The site on UPF0235 protein DCX07_04440, from Planctomycetota, posed a problem of mixed chemistry. Valines and a leucine lay among arginines and acidic residues, on a surface assembled from strand, helix and loop. A binder had to cover the nonpolar groups while compensating any charged or polar group that it deprived of water.

The target sequence was: MRQQAGGVVVAVKAVPGASRDRVVGVLGDCLKIATSTAAEKGKANRALAAALADVLGVSPKSVELVSGPTSPRKEFLVTGLSADEARRRLTEA

The starting binder, a nanobody (VHH), was: QLQLVESGGGLVQAGGSMRLSCAASRNIEYFAVGWHRQAPGKQRELVAKIFFLLTYYADSVKGRFTISRDNTKNTVYLQMNSLKVEDTAVYYCAALNHDTKEYYWGQGTQVTVSS

Here is the predicted structure of the unmutated complex.
């Protein structure tokens, strides 16, 4: 995860074949997120953003795709969180 | 729906090592799992957390404790090295499913570190 002014950039690897949109893995700081809508790229990107927002406990409006709209490797800017707080929320238990 | 059973606690001398286990009644691969502890008269505090390969440690245990998981056994471990008397507490395992928001706690295991 990469700190920026006003937020954190989160790397996401889109993976196919899920019945639900959810985090299915972590490799380094890259979240693997499965999506049921992978066939339609625009819908897949929105589903990935929603899943990321849900796991971080933020509004979907706070999550913006900033890299890789047609790539399985994407980057999302999450506004209003630091990198440290994002890490803390991802491991919350 | 999900039962967590801690084991491995007991009495150990300061400077010693101990490994705690948290066995789950079903697969917890998709759960964030944490170890917490509560010493007498104190509030429960975070010790260590794991979500897939991502880990987080309280400053008081960093470098001495290691959290790990074995998904084939539905088990999360806490390896505790260089134990101190102040590590004496009841240690609890907790698991959260980010997708469903379900949150579960074990019953705890006592760790006593004597000088």
């Amino acid at each position: 995860m990469r700190q920026q002014a006003g937020g954190v950039v989160v790397a996401v690897k889109a993976v196919p074949g899920a019945s639900r949109d959810r985090v299915v893995g972590v490799l380094g700081d890259c979240l693997k997120i499965a999506t049921s809508t992978a066939a339609e790229k625009g819908k897949a990107n929105r589903a990935l953003a929603a899943a990321l927002a849900d796991v971080l406990g933020v509004s979907p409006k706070s999550v913006e795709l900033v890299s890789g709209p047609t790539s399985p490797r994407k980057e999302f800017l999450v506004t209003g969180l630091s990198a440290d707080e994002a890490r803390r929320r991802l491991t919350e238990a | 729906q999900l039962q967590l059973v801690e084991s491995g606690g007991g009495l150990v001398q300061a400077g010693g090592s101990m490994r705690l286990s948290c066995a789950a009644s079903r697969n917890i691969e998709y759960f964030a799992v944490g170890w917490h502890r509560q010493a007498p008269g104190k509030q429960r505090e975070l010790v260590a957390k794991i979500f897939f390969l991502l880990t987080y440690y309280a400053d008081s245990v960093k470098g001495r404790f290691t959290i790990s998981r074995d998904n084939t056994k539905n088990t999360v471990y806490l390896q505790m090295n260089s134990l101190k008397v102040e590590d004496t507490a009841v240690y609890y395992c907790a698991a959260l499913n980010h997708d469903t928001k379900e949150y579960y706690w074990g019953q705890g295991t006592q760790v006593t570190v004597s000088s």

All structures and binding effects described here were predicted by computation, and none was measured. Residues are numbered sequentially along each chain, with no antibody numbering scheme. Each design was made from the current lead, initially the starting nanobody, and compared with it.

## Design 1: Y30N

Y30N replaced a CDR1 tyrosine that rested against target R22 and V24. The design was predicted to bind worse. It had no reliable pose from which to read contacts, but asparagine was probably too small and polar to cover the surface that the ring had covered.

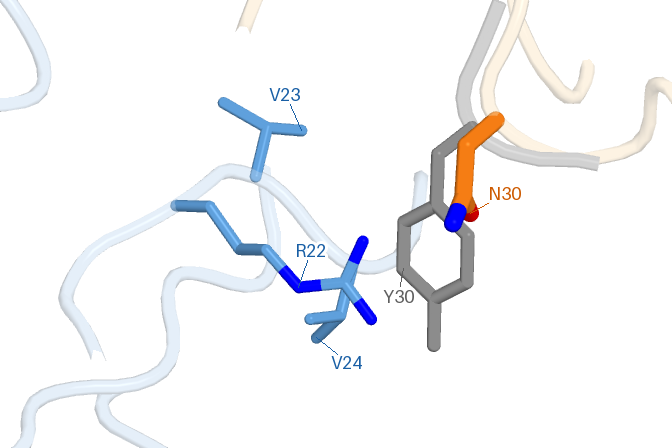
Y30N is shown beside target R22, V23 and V24, with the old side chain in gray, the new one in orange and target residues in blue. These views use one predicted model apiece and draw its polar contacts as dashes; the text counts only contacts that most of the models share.

## Design 2: Y30N/Y103R

Y30N/Y103R combined the same mutation with one in CDR3, where Y103 lay against target A93 and hydrogen-bonded to its backbone. Predicted binding was about unchanged, and the starting nanobody remained the current lead.

N30 only grazed target R22. R103 kept the contacts with A93 and added a salt bridge to target E92, while binder D99 gained one to R22. Comparison with Y30N alone suggested that the arginine made up for the loss at position 30.

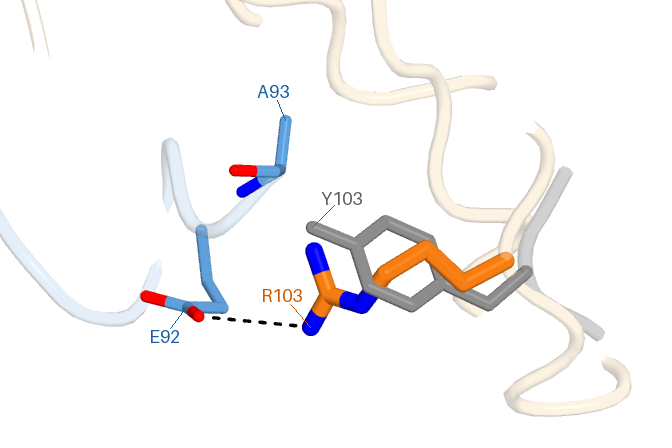
Y103R is shown with target E92 and A93.

## Design 3: F52Y/D99E

F52Y/D99E added a hydroxyl to the CDR2 ring lying along target V23 to V26, and lengthened the CDR3 acid paired with target R20. The predicted effect was negative. The complex could not be modelled with confidence, so it remained unclear which of these conservative mutations was costly.

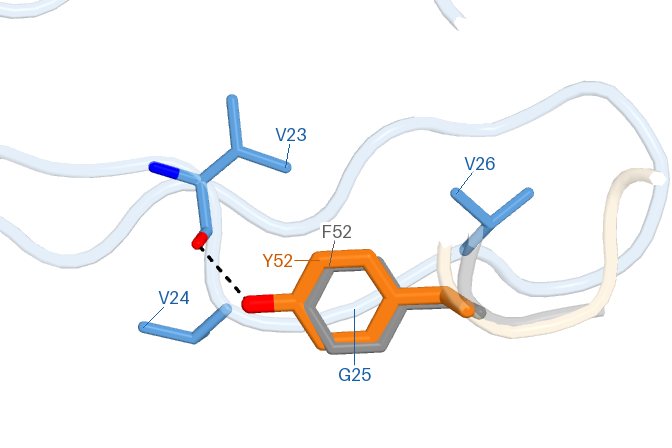
F52Y is shown along target V23, V24, G25 and V26.

## Design 4: G34W

G34W put tryptophan in place of a CDR1 glycine that made marginal contact with target A93. This design came out behind in the prediction, with no dependable binding geometry. There may simply have been no room for an indole where there had been no side chain.

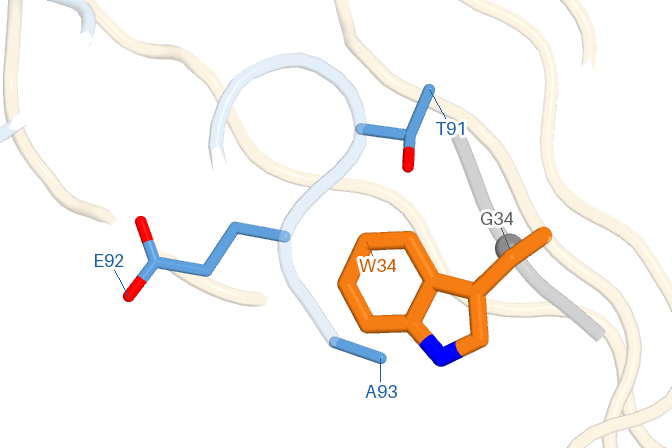
G34W is shown near target T91, E92 and A93.

## Design 5: L54F/Y103R

L54F/Y103R changed the CDR2 leucine that touched target R87, L90 and T91, along with the tyrosine on target A93. The pair was predicted to bind worse, and its placement was uncertain. Because Y103R had seemed helpful in design 2, the bulkier residue at 54 was the likelier cause, although it was not tested alone.

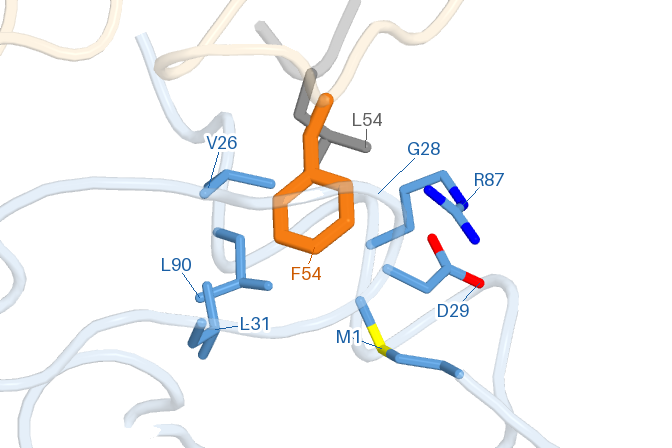
L54F is shown among target residues including V26, L31, R87 and L90.

## Design 6: F51Y/F52I

F51Y/F52I altered adjacent CDR2 rings: F51 sat against target V23, L90 and T91, and F52 followed the target strand from V23 to V26. The predicted effect was negative, and no convincing pose emerged. A hydroxyl in largely nonpolar surroundings could have been responsible, as could the loss of a flat ring over the strand.

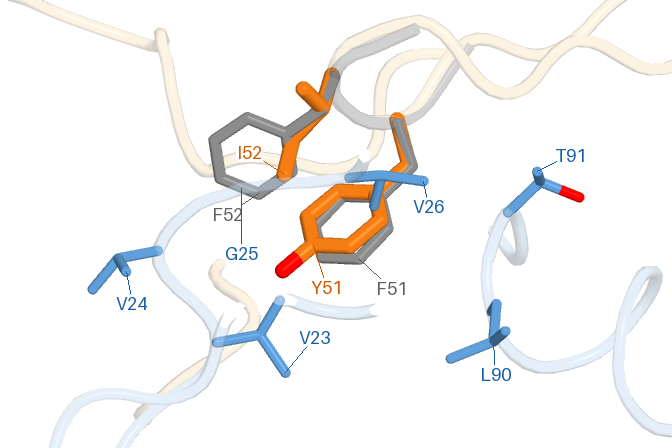
F51Y/F52I is laid onto the earlier design's pose, with target V23 to V26, L90 and T91.

## Design 7: L53T/Y56E

L53T/Y56E made CDR2 more polar. L53 had only brushed target V26, and Y56 had leaned on target T91. The design came out far ahead in the prediction and became the current lead, carrying both mutations forward.

T53 still scarcely reached V26, whereas E56 lay against target R87 and formed a salt bridge with it. Binder K49 lost its salt bridge to target E92 but gained a hydrogen bond to T91, and binder D99 gained a salt bridge to target R22. Pairing an acid with R87 was a plausible source of the gain, but its share could not be separated from that of L53T.

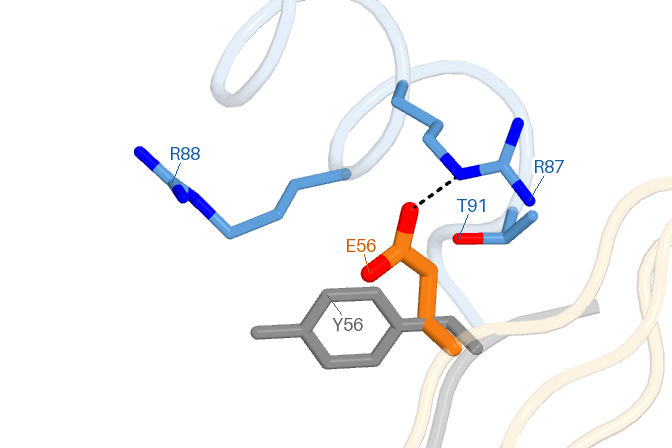
Y56E is shown with target R87, R88 and T91.

## Design 8: L54W/E56Q

L54W/E56Q enlarged the leucine, which now touched target V26 and L90, and neutralized the glutamate paired with target R87. The design was predicted to bind worse.

W54 spread over target M1, V26, D29, L31 and L90 and hydrogen-bonded to the backbone of G28. Q56 stayed against R87 and hydrogen-bonded to target T91, but the salt bridge was gone, as was the backbone hydrogen bond from binder T55 to R87. Broader contact apparently did not repay the losses around that arginine.

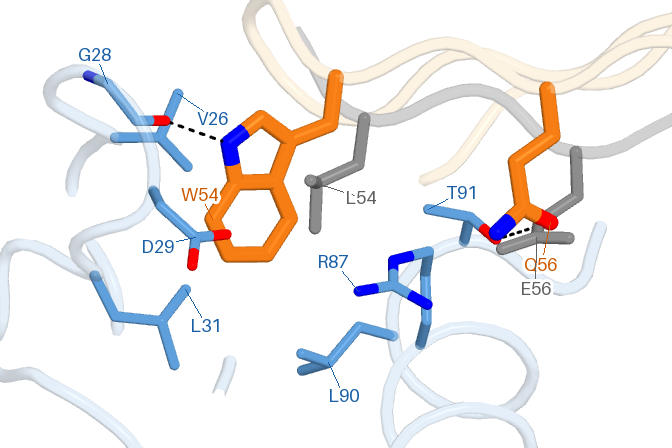
L54W/E56Q is shown with target V26, G28, D29, L31, R87, L90 and T91.

## Design 9: T53Y

T53Y placed an aromatic ring where threonine had hardly met target V26. The predicted effect was strongly negative. Y53 made equally little contact with V26, so the contacts did not explain the result.

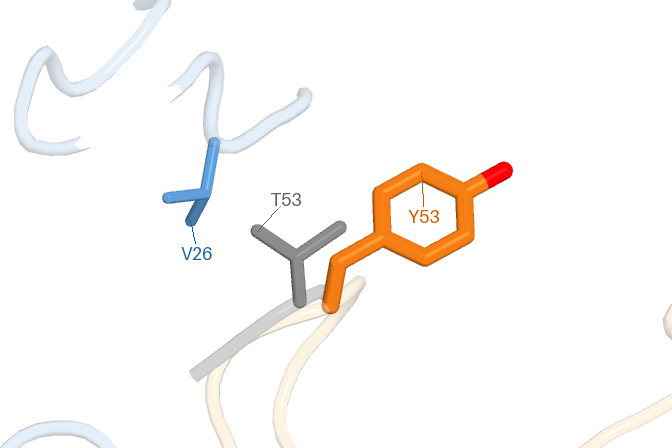
T53Y is shown next to target V26.

## Design 10: L96W

L96W enlarged a CDR3 leucine that, in the current lead, only skimmed target E92 and A93. The design was predicted to bind better and became the current lead, with W96 joining T53 and E56.

The indole settled against E92. Binder A32 and K49 gained contact with A93, and binder Y103 gained a hydrogen bond to the backbone of E92. The larger side chain probably filled spare room and helped seat the end of the target chain against its neighbours.

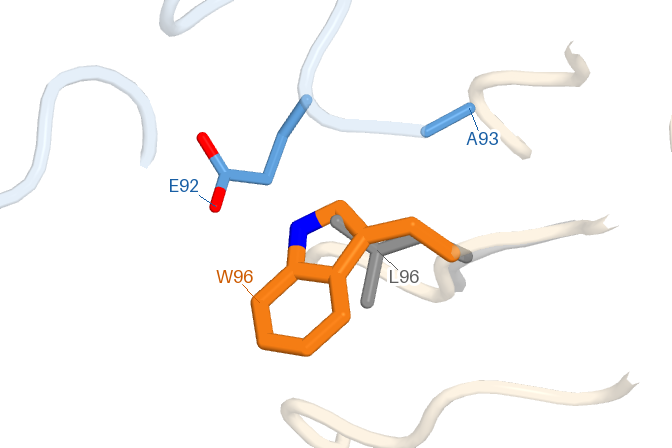
L96W is shown with target E92 and A93.

## Design 11: W96H/H98E

W96H/H98E changed the tryptophan on target E92 and a CDR3 histidine that touched target V55 and L90 and hydrogen-bonded to the L90 backbone. The design came out far behind in the prediction and lacked a trustworthy pose. Either mutation could have contributed: histidine offers less surface than tryptophan, and a charged glutamate cannot donate a hydrogen bond to a backbone carbonyl.

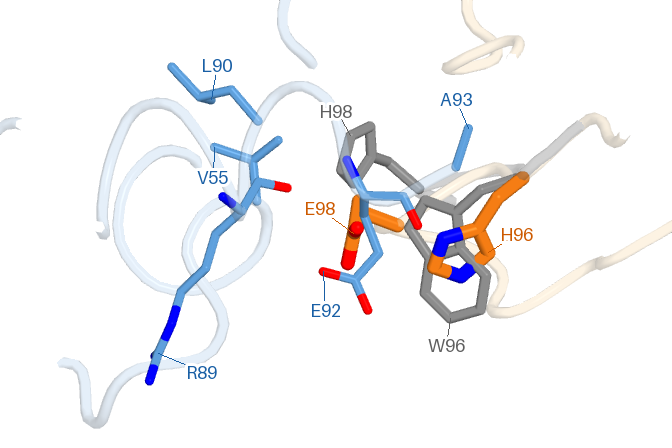
W96H/H98E is laid onto the earlier design's pose, with target V55, R89, L90, E92 and A93.

## Design 12: A32P

A32P replaced a CDR1 alanine tucked against target T91 and A93. It was predicted to bind far worse. P32 touched target T91 and E92, and the binder lost the contact of K49 with A93, the salt bridge of D99 with target R22 and the hydrogen bond of Y103 to the E92 backbone. Such scattered losses suggested that proline had distorted the loop or shifted the binder.

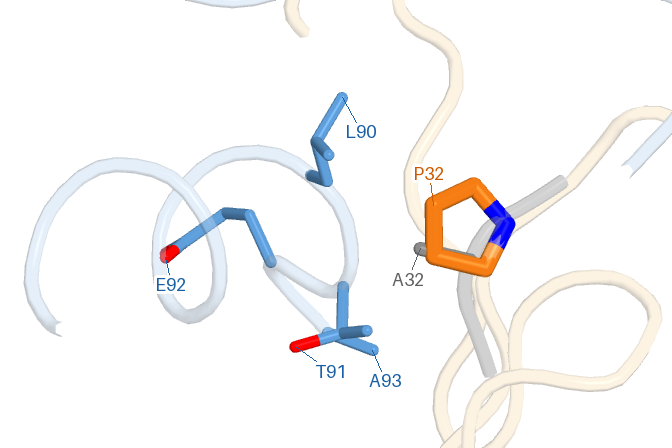
A32P is shown with target L90, T91, E92 and A93.

## Design 13: K49L

K49L removed the amine of a CDR2 lysine that hydrogen-bonded to the backbone of target R88 and T91 and to the T91 side chain, while lying against T91 and A93. The predicted effect was strongly negative, and the binder could not be placed reliably. A leucine side chain forms no hydrogen bonds, so those target groups were probably left without a partner.

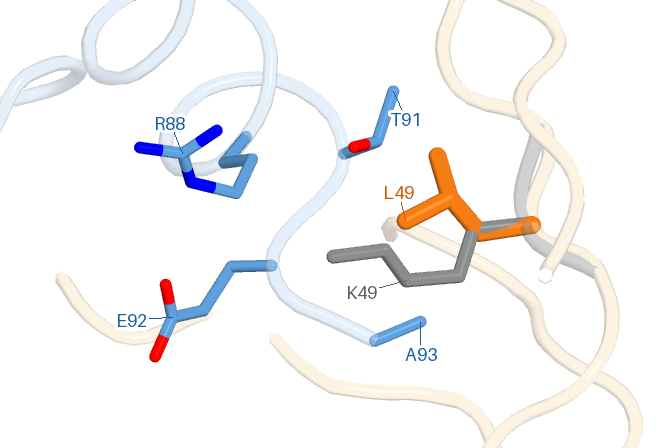
K49L is laid onto the earlier design's pose, with target R88, T91, E92 and A93.

## Design 14: K49P

K49P put proline in place of the same lysine, the partner of target R88, T91 and A93. The design came out far behind in the prediction.

P49 retained contact only with T91. Binder W96 reached A93, but binder A32 lost it, and binder Y103 lost its packing and backbone hydrogen bond with target E92. As with leucine, the missing amine was a likely cause, perhaps compounded here by backbone strain.

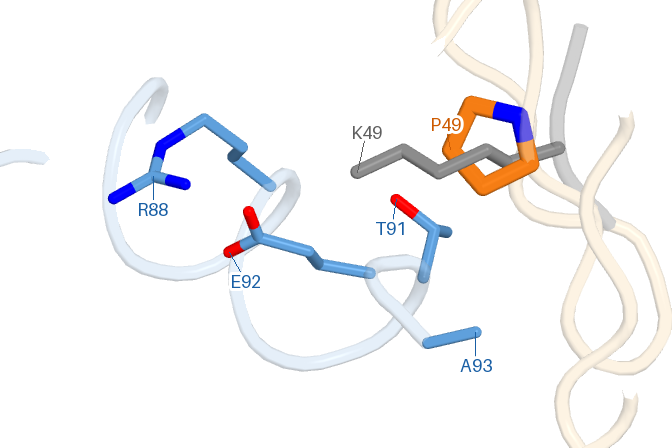
K49P is shown with target R88, T91, E92 and A93.

## Design 15: V33I/H98V

V33I/H98V changed a CDR1 valine at the fringe of target A93 and the histidine on target V55 and L90. This pair was predicted to bind far worse.

I33 stayed peripheral, while V98 kept V55 but lost both packing and hydrogen bonding with L90. Binder W96 gained contact with A93 as A32 and K49 lost it, and K49 also lost its bond to the target R88 backbone. Together with design 11, this suggested a need for a hydrogen-bond donor at 98, although neither design isolated that position.

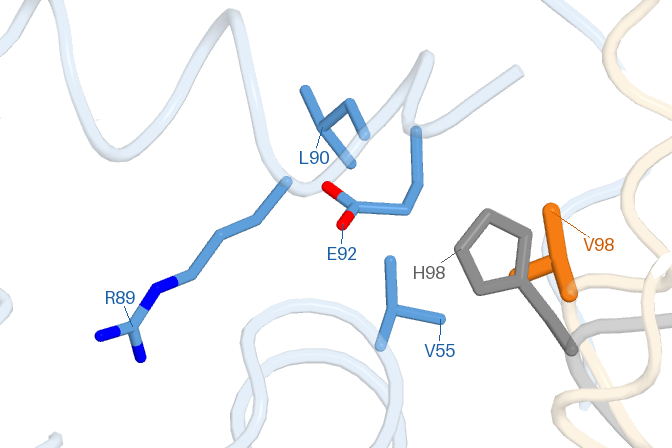
H98V is shown with target V55, R89, L90 and E92.

## Design 16: F52E/E56L

F52E/E56L put an acid in place of the ring on target V23 to V26, and a leucine in place of the acid that touched target R88 and paired with R87. The predicted effect was strongly negative, with no well-defined complex. Both mutations seemed mismatched, since one brought charge to valines and the other removed an arginine's counter-charge.

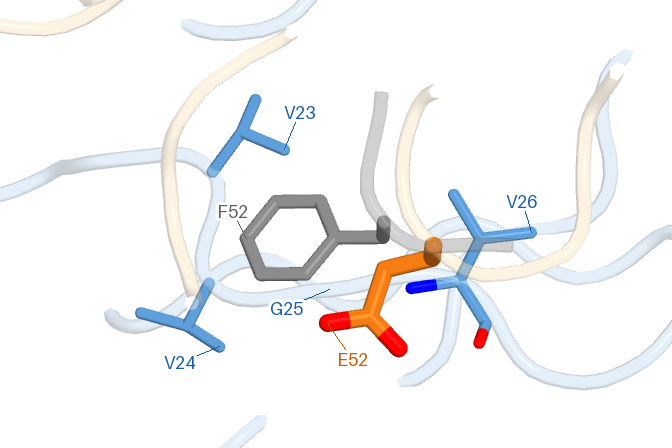
F52E is shown along target V23, V24, G25 and V26.

## Design 17: K49F/Y103F

K49F/Y103F replaced the lysine bonded to target R88 and T91, and the tyrosine that covered target E92 and A93 and hydrogen-bonded to E92. In the prediction it came out far behind, and its pose was unreliable. Judging by the other mutations at 49, losing the lysine may have been enough, which left the value of the tyrosine hydroxyl unresolved.

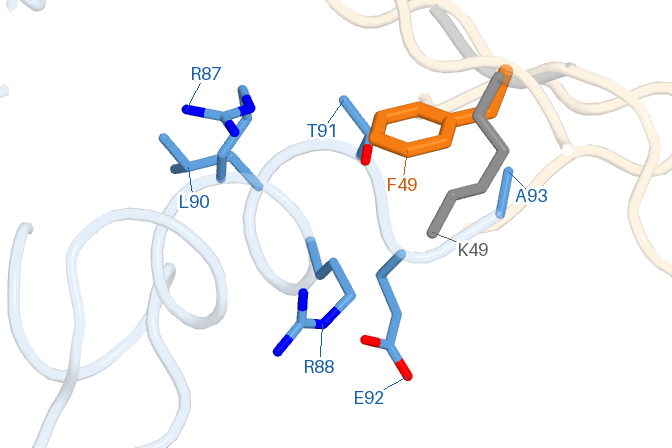
K49F is laid onto the earlier design's pose, with target R87, R88 and L90 to A93.

## Design 18: F52W/D99K

F52W/D99K enlarged the ring on target V23 to V26 and reversed the charge paired with target R20 and R22. The design was predicted to bind far worse.

W52 covered the same strand residues, but K99 lost both salt bridges and merely grazed target D54. Binder A32 also lost target A93, and binder Y103 its bond to the target E92 backbone. Charge reversal beside the arginines was the likelier cause, though a cost from tryptophan could not be excluded.

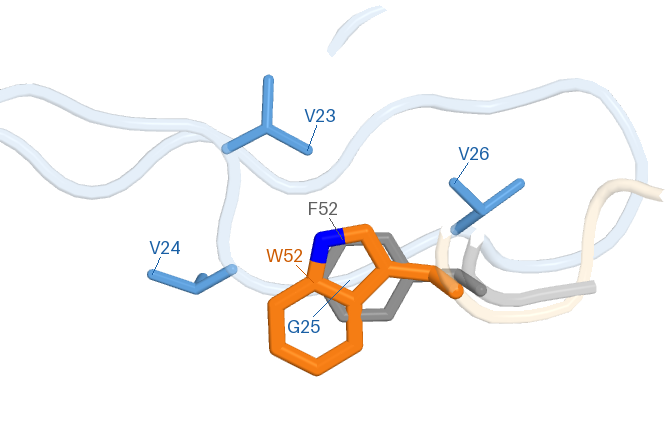
F52W is shown along target V23, V24, G25 and V26.

## Design 19: Y30N/A32P

Y30N/A32P changed the tyrosine on target R22 and V24 and the alanine on target T91 and A93. The predicted effect was strongly negative. N30 made only glancing contact with target R22 and V23, P32 lay against target T91 and E92, and binder Y103 lost its bond to the E92 backbone. Each mutation had been unfavorable alone, so both probably contributed.

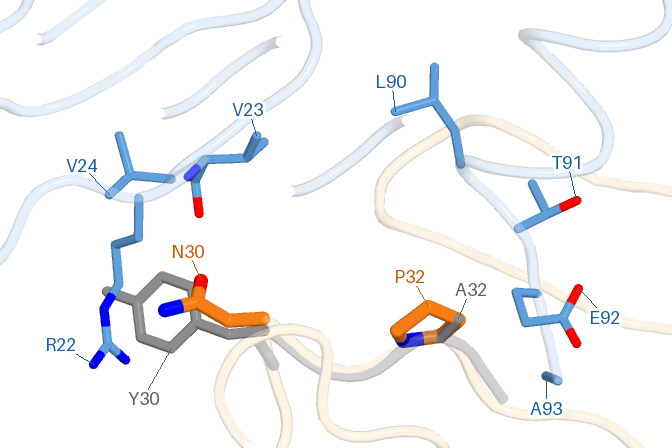
Y30N/A32P is shown with target R22 to V24 and L90 to A93.

## The resulting interface

The best design overall was design 10, which carried L53T/Y56E/L96W. It was predicted to bind far better than the starting nanobody, and its interface was modelled with moderate confidence.

Its sequence was: QLQLVESGGGLVQAGGSMRLSCAASRNIEYFAVGWHRQAPGKQRELVAKIFFTLTEYADSVKGRFTISRDNTKNTVYLQMNSLKVEDTAVYYCAAWNHDTKEYYWGQGTQVTVSS

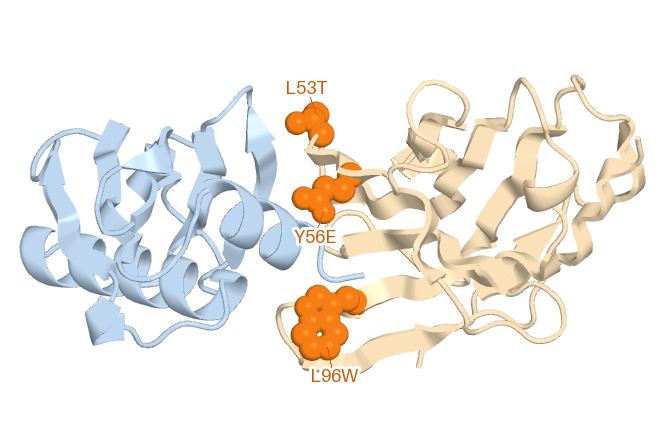
The whole final complex is shown with the target in pale blue, the binder in pale orange and the side chains that differ from the start as orange spheres.

The predictions favored a binder that matched each part of the site with its own chemistry. Aromatic rings at binder positions 30, 51 and 52, with leucine at 54, covered the target strand from R22 to V26 and nearby L90 and T91. Opposite charges met around them: binder E56 with target R87, binder D99 with target R20 and R22, and binder K101, which was never varied, with target D54.

At the end of the target chain, from R88 to A93, the predictions favored hydrogen-bond donors able to reach the backbone, most clearly binder K49, accompanied by H98, Y103 and the untested H36. Close fit came from a small alanine at 32 and a broad tryptophan at 96.

The clearest things to avoid were a nonpolar residue at binder position 49, proline at 32, asparagine alone at 30, and large aromatics at 34 or 53. Paired mutations also argued, less directly, against enlarging L54, replacing F52 or H98, and giving up the acids at 56 and 99.